Q: What is the target?

A: It is an iron-sulfur cluster biosynthesis family protein from Bacillaceae, possibly just one domain of it.

Q: I have two sequences, and the binder is a 112-residue nanobody.

Target: MNIQITKSAFSELSNRSNTFLDNYLSLKYDIDGCGCVVSGVIHLVEVELTEIEESLVLAKSNLPNVKVVYERQYEWVYDDDMLIDYESKVNSFILKSSNQIFNPRMKFIQEG

Starting nanobody: EVQLVESGGGLVQAGGSLRLSCVASGITFGLDFMAWYRQPPGNERDWVATIDDDDTGYADSVKGRFTVSRDNAKNTLYLQMNSLEPEDTATYYCWDIEKNIWGQGTLVTVSS

This is the structural model for those sequences.
């Protein structure tokens, strides 16, 4: 997976978190509430990791110091080329590709 | 060899102003996505401001007091700091995010 992080998304991450450059950003596929694996909601979650576990895959980021991981079991959810953007008008992150919008209102969650 | 060099730091009383400069050598900034960060004594490095072309972003703690700008003819990034508070005491770093190059920092001390 290649992931593009827009300049607006980087700035908003920097505004919300002093630590995200020291940590990992995880794309987490949450299937809670429906029981249907194809109806999950993706969240962006800041996580502290000392190493990447077998269950996680490191994406190739366009910004050298922004480390993004995703869940190996849910790799089929994503496209090969992904974009994380931020829309200030609705105060929300957007996860998309050239082919589809995965989440137009993606939450950023800091796990402490 | 590519280097970023910050200058303009020093000792200033609360309510005062300073202008920091960051000069690139070995490259031109051009329209690179640039940032100012600061590291207070004994603390983690905090985001201050970003600039992308003419688009700027600021941390909430500095909005209305700090202004980032650049002069491409001089290959220089600026940070104008007004209404300085003791909490602004830190080593200030410029960062070329796209090239992942940090300056060595300039110390700003704000006395009460």
């Amino acid at each position: 997976m290649n992931i593009q992080i827009t300049k607006s998304a980087f700035s908003e991450l920097s505004n919300r978190s002093n630590t995200f450059l020291d940590n990992y950003l995880s794309l987490k596929y949450d299937i809670d509430g429906c029981g249907c694996v194809v109806s999950g909601v993706i969240h962006l979650v800041e996580v502290e990791l000392t190493e990447i576990e077998e269950s996680l895959v490191l994406a190739k980021s366009n910004l050298p110091n922004v480390k993004v991981v995703y869940e190996r079991q849910y790799e089929w959810v994503y496209d090969d080329d992904m974009l994380i953007d931020y829309e200030s008008k609705v105060n929300s992150f957007i996860l998309k590709s050239s082919n589809q919008i995965f989440n137009p209102r993606m939450k950023f969650i800091q796990e402490g | 060899e590519v280097q970023l060099v910050e200058s303009g730091g020093g000792l200033v009383q609360a309510g005062g102003s300073l202008r920091l400069s960051c000069v690139a050598s070995g490259i031109t900034f051009g329209l690179d996505f640039m940032a100012w960060y600061r590291q207070p004594p004994g603390n983690e490095r905090d985001w201050v401001a970003t600039i992308d072309d003419d688009d700027t972003g600021y941390a909430d703690s500095v909005k209305g007091r700090f202004t980032v700008s650049r002069d491409n003819a001089k290959n220089t990034l600026y940070l104008q700091m007004n209404s300085l508070e003791p909490e602004d005491t830190a080593t200030y770093y410029c960062w070329d995010i796209e090239k992942n190059i940090w300056g060595q920092g300039t110390l700003v001390t704000v006395s009460s």

Where is the site?

A: It takes in the target's helical residues Lys7, Ser8, Phe10, Ser11, Ser14, Asn15 and Leu21, and its loop residues Asn18, Asn62, Leu63, Pro64 and Asn65. Numbering runs straight along each chain, with no antibody scheme. Every structure and binding effect here is computed, not measured, and may be mistaken.

Each trial is compared with the parent sequence, meaning the best design so far. At first that is the starting nanobody, which cannot be placed on the target with confidence.

Q: Is binding lost with I97V in the first trial?

A: Yes, predicted binding declines. The mutation trims one carbon from a hydrophobic CDR3 side chain. Neither version has a reliable position on the target, so contacts cannot explain the drop. Ile97 stays.

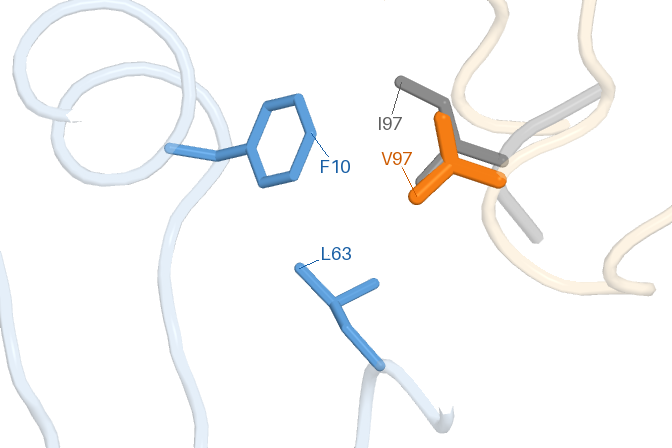
I97V is shown near the target's Phe10 and Leu63, with the old side chain gray, the new one orange and target residues blue. Only one of the repeated predictions is pictured each time, with dashes for its possible hydrogen bonds; a bond that most other predictions lack is treated as absent in the text.

Q: What is the verdict on F33L?

A: Detrimental, by prediction. A flat aromatic ring in CDR1 becomes a smaller, branched side chain. The binding arrangement is uncertain before and after, so the cause is unclear. Phe33 is kept.

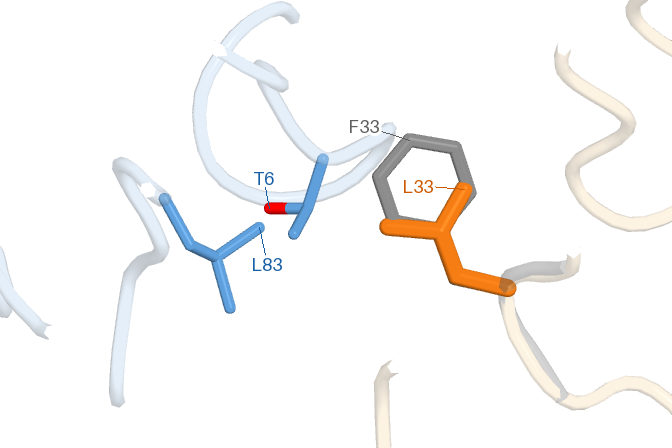
F33L is shown near the target's Thr6 and Leu83, with the old binder overlaid on the new pose.

Q: Would ordering E98S give me a better binder than I have now?

A: No, it is expected to be a worse one. It replaces a negative charge in CDR3 with a short, neutral side chain. Again there are no dependable contacts to interpret, and the parent sequence is unchanged.

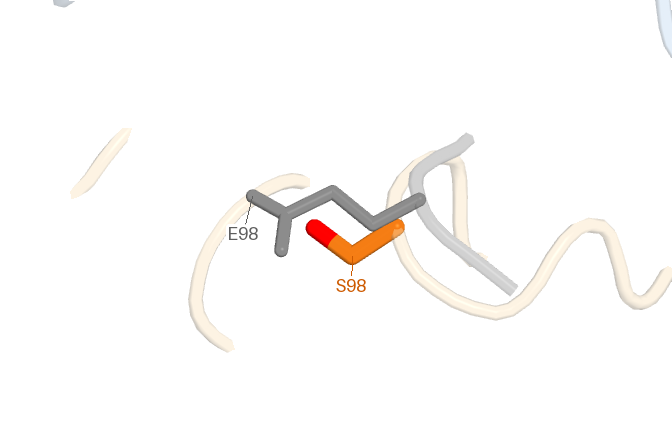
E98S is shown with the old binder overlaid on the new pose and no target residue close enough to draw.

Q: Would G57D+E98S be a step backward?

A: No, it is a predicted step forward, and the nanobody now has a well-defined pose. In CDR2, where glycine had no side chain, Asp57 forms a salt bridge with the target's Lys7 and both packs against and hydrogen-bonds to its Ser11. The binder's Ser98 only grazes the target's Leu63 and Pro64.

Since E98S alone is unfavorable, Asp57 probably makes the difference, its carboxylate suiting both a positive amine and a hydroxyl. It is not tried alone, though, so it may need Ser98. Both mutations enter the parent sequence.

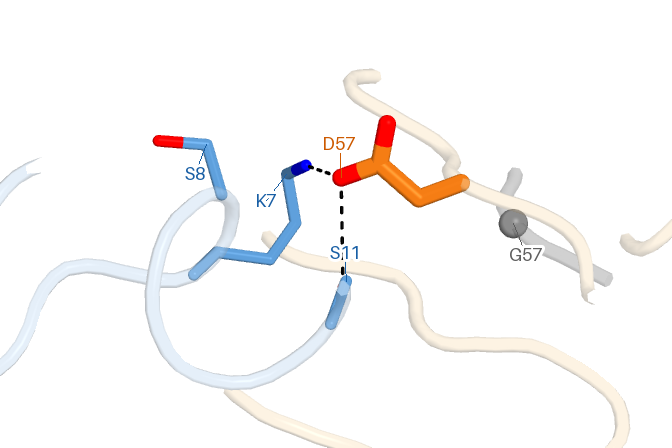
G57D is shown with the target's Lys7, Ser8 and Ser11.

Q: Does W95K+I97W cost any binding?

A: Yes, predicted binding falls sharply, and the pose becomes uncertain. In the parent sequence, CDR3's Trp95 lies against the target's Phe10, Leu21 and Asn65, while Ile97 rests on its Phe10 and Leu63. Lysine may bring a charge onto a largely hydrophobic patch, and tryptophan may crowd position 97. Their effects cannot be separated, and neither is kept.

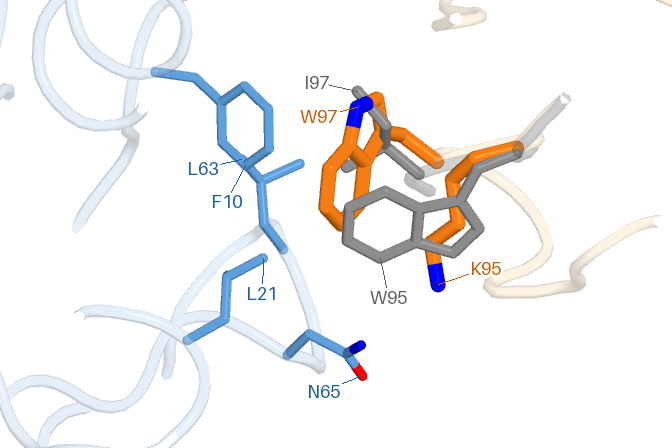
W95K+I97W is overlaid on the earlier design's pose, with the target's Phe10, Leu21, Leu63 and Asn65.

Q: And the verdict on F33L in the current parent sequence?

A: Beneficial this time, as modelled. The binder's Leu33 touches the same target residues as Phe33 did: Lys7, Phe10 and Leu63. The contacts alone don't explain the gain, though leucine may fit this hydrophobic spot more easily. The same mutation was unfavorable before the nanobody had a settled pose, so its value depends on the rest of the sequence. Leu33 is carried forward.

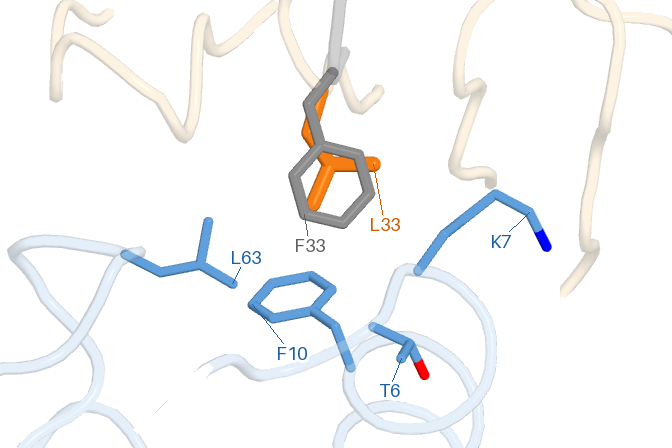
F33L is shown with the target's Thr6, Lys7, Phe10 and Leu63.

Q: Would I get a better binder by ordering T50L+D57Q?

A: No, a far worse one is predicted, with no reliable placement. In the parent's CDR2, Thr50 leans on the target's Lys7 and hydrogen-bonds to its Ser11, while Asp57 supplies a salt bridge and another hydrogen bond to the same pair. Leucine has no hydroxyl and glutamine has no charge, so either could undo this polar network. The parent sequence stands.

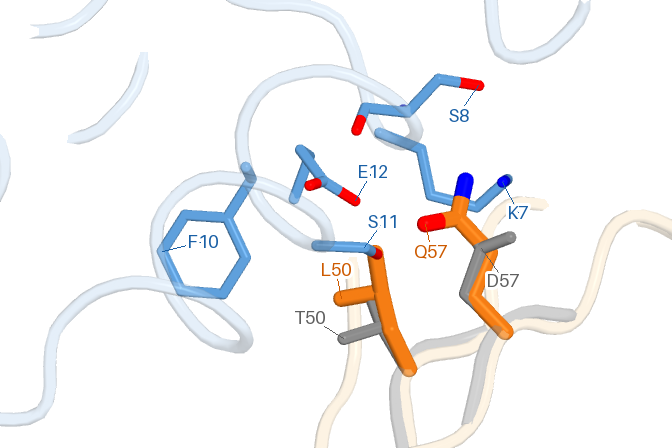
T50L+D57Q is overlaid on the earlier design's pose, with the target's Lys7, Ser8, Phe10, Ser11 and Glu12.

Q: Would L33D+W95Q set the binder back?

A: Yes, modelled binding worsens greatly, and the pose is no longer trustworthy. The binder's Leu33 and Trp95 both cover the target's Phe10, with Leu33 also reaching Leu63 and Trp95 reaching Leu21. Polar replacements would have to shed water there with few partners to bond to, a likely cost at either position. Both mutations are dropped.

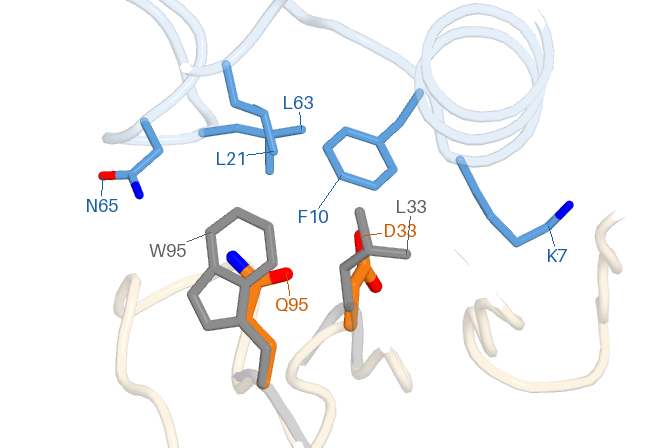
L33D+W95Q is overlaid on the earlier design's pose, with the target's Lys7, Phe10, Leu21, Leu63 and Asn65.

Q: Is binding lost with S98Y?

A: Yes, a large loss is predicted, along with any clear pose. The binder's Ser98 only brushes the target's Pro64, so lost contact hardly accounts for it. A bulky ring may collide with that target loop or reshape CDR3. Ser98 remains.

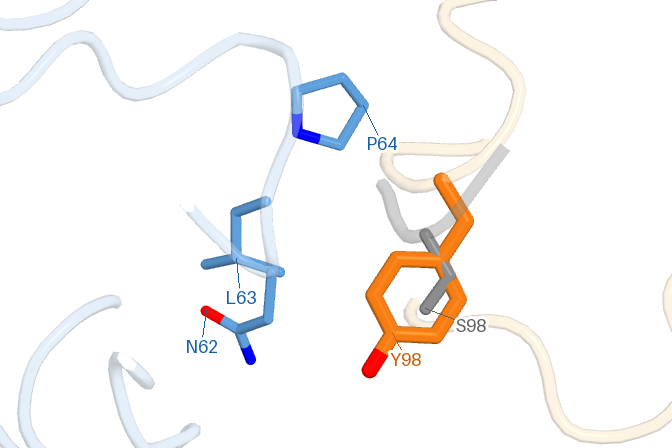
S98Y is shown with the target's Asn62, Leu63 and Pro64.

Q: What is the verdict on D52N+D55E?

A: Strongly detrimental in the prediction, which no longer places the nanobody with confidence. Both CDR2 aspartates sit against the target's Lys7, and Asp55 forms a salt bridge with it. Asn52 removes a negative charge near the lysine, while Glu55 keeps its charge but holds it farther out. Either could upset the fit, and the parent sequence retains both aspartates.

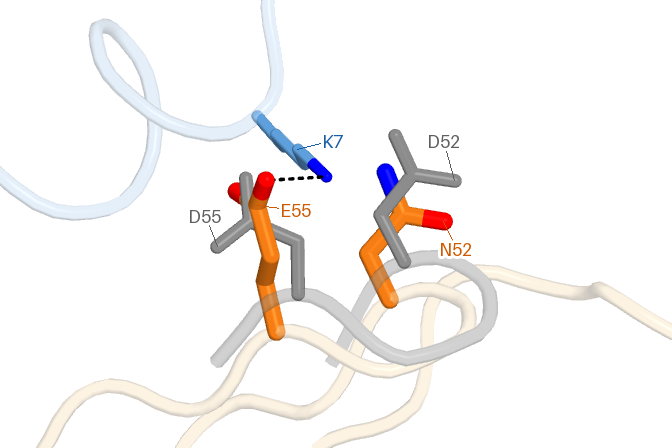
D52N+D55E is shown with the target's Lys7.

Q: Would ordering L33W+N100Q improve on what I have?

A: No, it is expected to bind much worse, and its position is uncertain. The binder's Leu33 fits among the target's Lys7, Phe10 and Leu63, where tryptophan may be too large. In CDR3, Asn100 rests on the target's Pro64 and hydrogen-bonds to its Asn65, and glutamine's extra carbon could misplace the amide. This trial cannot say which matters more. Neither is adopted.

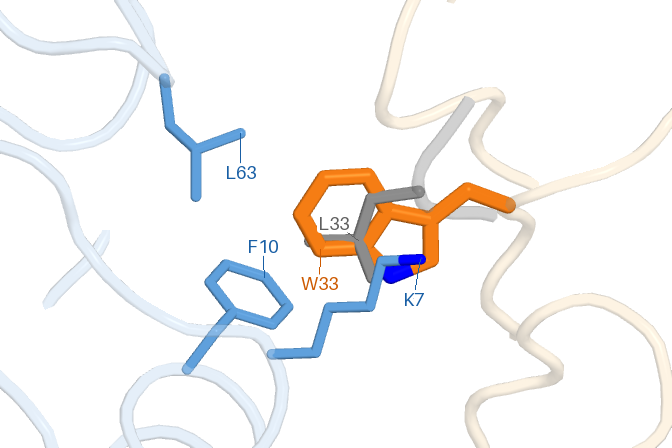
The L33W mutation is shown with the target's Lys7, Phe10 and Leu63.

Q: Would I97V be a step backward at this point?

A: No, it is now a computed step forward. Like Ile97, the binder's Val97 packs against the target's Phe10 and Leu63, so the contacts give no direct reason. A slightly smaller hydrophobic group may sit more comfortably in this pose. As with F33L, a mutation rejected in the starting nanobody is favored in a new context. Val97 joins the parent sequence.

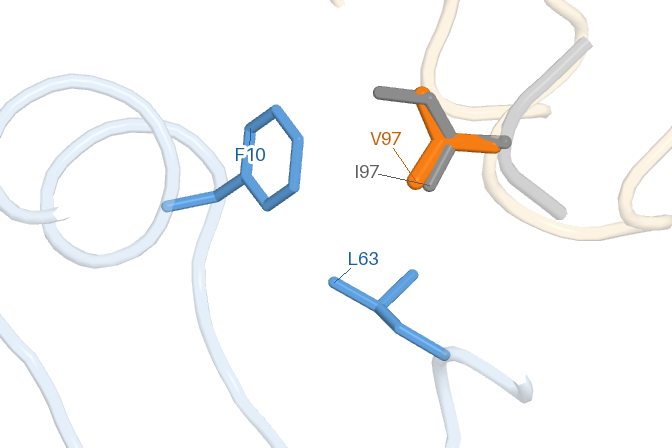
I97V is shown with the target's Phe10 and Leu63.

Q: Does binding suffer with N100K?

A: Yes, it is predicted to suffer badly, leaving no dependable pose. This trial changes only the binder's Asn100, which touches the target's Pro64 and hydrogen-bonds to its Asn65. A long, charged lysine probably cannot reproduce the geometry of that short amide, a reading that also fits the earlier glutamine variant. Asn100 stays.

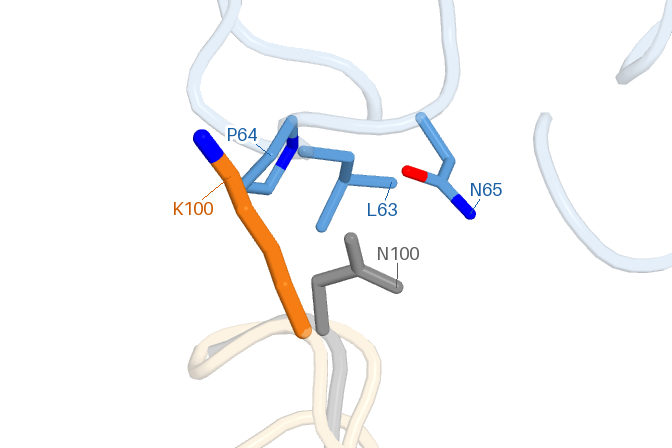
N100K is overlaid on the earlier design's pose, with the target's Leu63, Pro64 and Asn65.

Q: Your verdict on T50H?

A: Highly detrimental, as modelled, and the placement turns unreliable. The binder's Thr50 tucks against the target's Lys7 and hydrogen-bonds to its Ser11. Histidine can form hydrogen bonds too, but its ring is bigger and points them differently. Together with the earlier leucine variant, this suggests a need for a small polar side chain. Thr50 is kept.

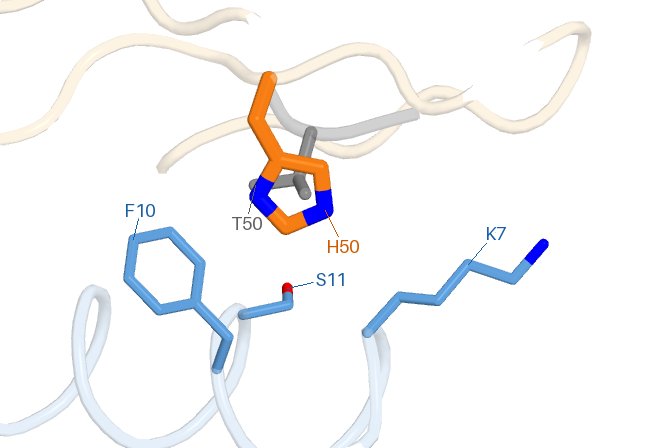
T50H is shown with the target's Lys7, Phe10 and Ser11.

Q: If I order D52Y+N100Q, do I get a better binder?

A: No, the prediction is a much worse binder without a settled pose. Tyrosine replaces the binder's Asp52, beside the target's Lys7, with a large neutral ring. Glutamine again lengthens the side chain that hydrogen-bonds to the target's Asn65. Neither mutation is tried alone, so the loss cannot be assigned. The parent sequence is unchanged.

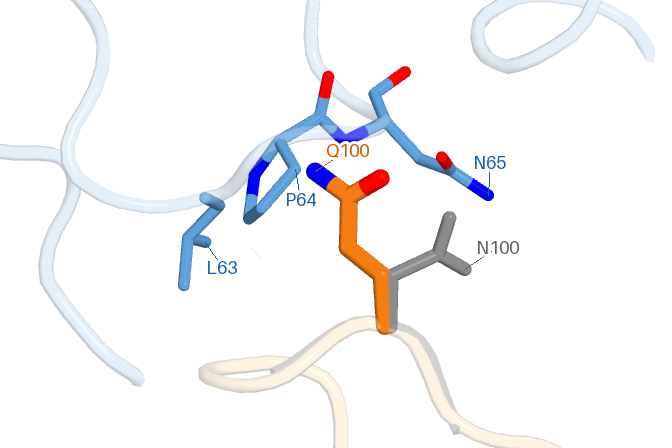
The N100Q mutation is overlaid on the earlier design's pose, with the target's Leu63, Pro64 and Asn65.

Q: Would D55Y be a step backward?

A: Yes, a large one by prediction, and the nanobody's position becomes doubtful. The binder's Asp55 packs against the target's Lys7 and forms a salt bridge with it. Tyrosine removes negative charge and adds bulk, and either may disturb how CDR2 surrounds the lysine. Asp55 is retained.

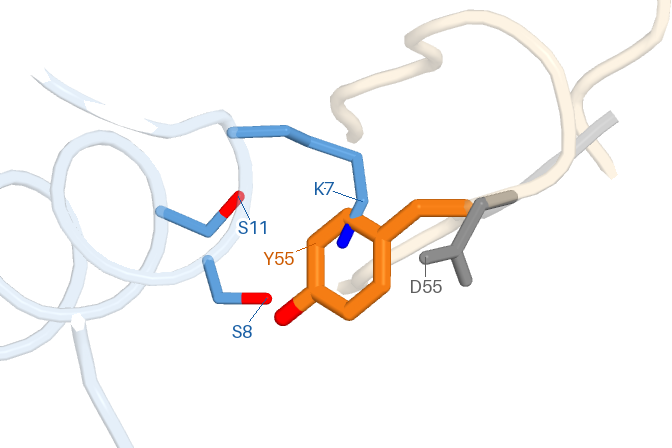
D55Y is overlaid on the earlier design's pose, with the target's Lys7, Ser8 and Ser11.

Q: Is binding lost with D52E+W95M?

A: No, predicted binding improves. The binder's Glu52 keeps both the charge of Asp52 and its contact with the target's Lys7. Met95 only just reaches the target's Asn65, whereas Trp95 lay against Phe10, Leu21 and Asn65.

Elsewhere, the binder's framework Asp46 gains a hydrogen bond to the target's Asn18, and its Asn100 now also packs against Asn65. The binder's Thr50 no longer rests on Lys7, and its Asp55 loses the salt bridge. The interface may be resettling, but these trades don't clearly explain the gain, and neither mutation can take sole credit. Both are carried forward.

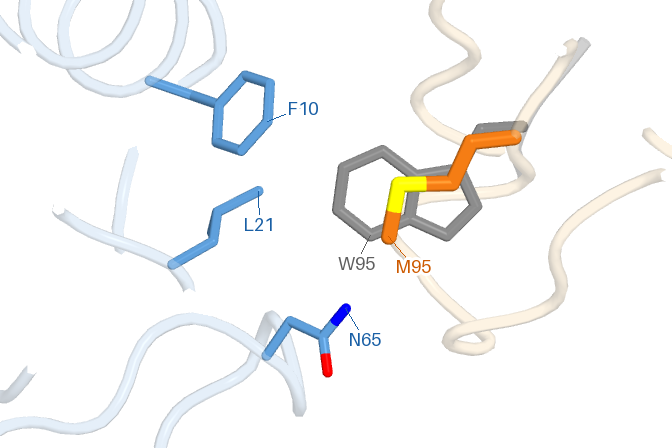
The W95M mutation is shown with the target's Phe10, Leu21 and Asn65.

Q: Which design is best overall?

A: The one carrying F33L+D52E+G57D+W95M+I97V+E98S. It has a confidently modelled interface and is predicted to bind far better than the starting nanobody.

Final nanobody: EVQLVESGGGLVQAGGSLRLSCVASGITFGLDLMAWYRQPPGNERDWVATIEDDDTDYADSVKGRFTVSRDNAKNTLYLQMNSLEPEDTATYYCMDVSKNIWGQGTLVTVSS

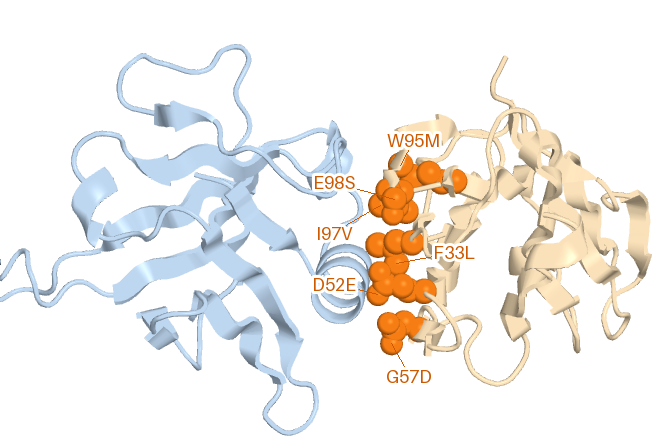
The whole final complex is shown with the target pale blue, the binder pale orange and the side chains that differ from the start as orange spheres.

Q: What does this target want from a binder?

A: Around the target's Lys7 and Ser11, the predictions favor an acidic CDR2. The binder's Asp57 provides a salt bridge and a hydrogen bond, Glu52 and Asp55 lie against the lysine, and the small Thr50 hydrogen-bonds to the serine.

Over the target's Phe10 and Leu63, they favor modest hydrophobic side chains, the binder's Leu33 and Val97. At the target's Pro64 and Asn65, they favor the short amide of the binder's Asn100. The framework contributes too, with Trp47 against the target's Ser11, Ser14 and Asn15, and Asp46 bonded to its Asn18. Binder position 95 appears to prefer a nonpolar side chain, though it need not be aromatic.

The clearest things to avoid are bulky rings at binder positions 50, 55 and 98, and lysine at 100. With less certainty, because those mutations come in pairs, the predictions also disfavor polar groups at 33 and 95, tryptophan at 33 and 97, and removing the negative charge at 52 or 57.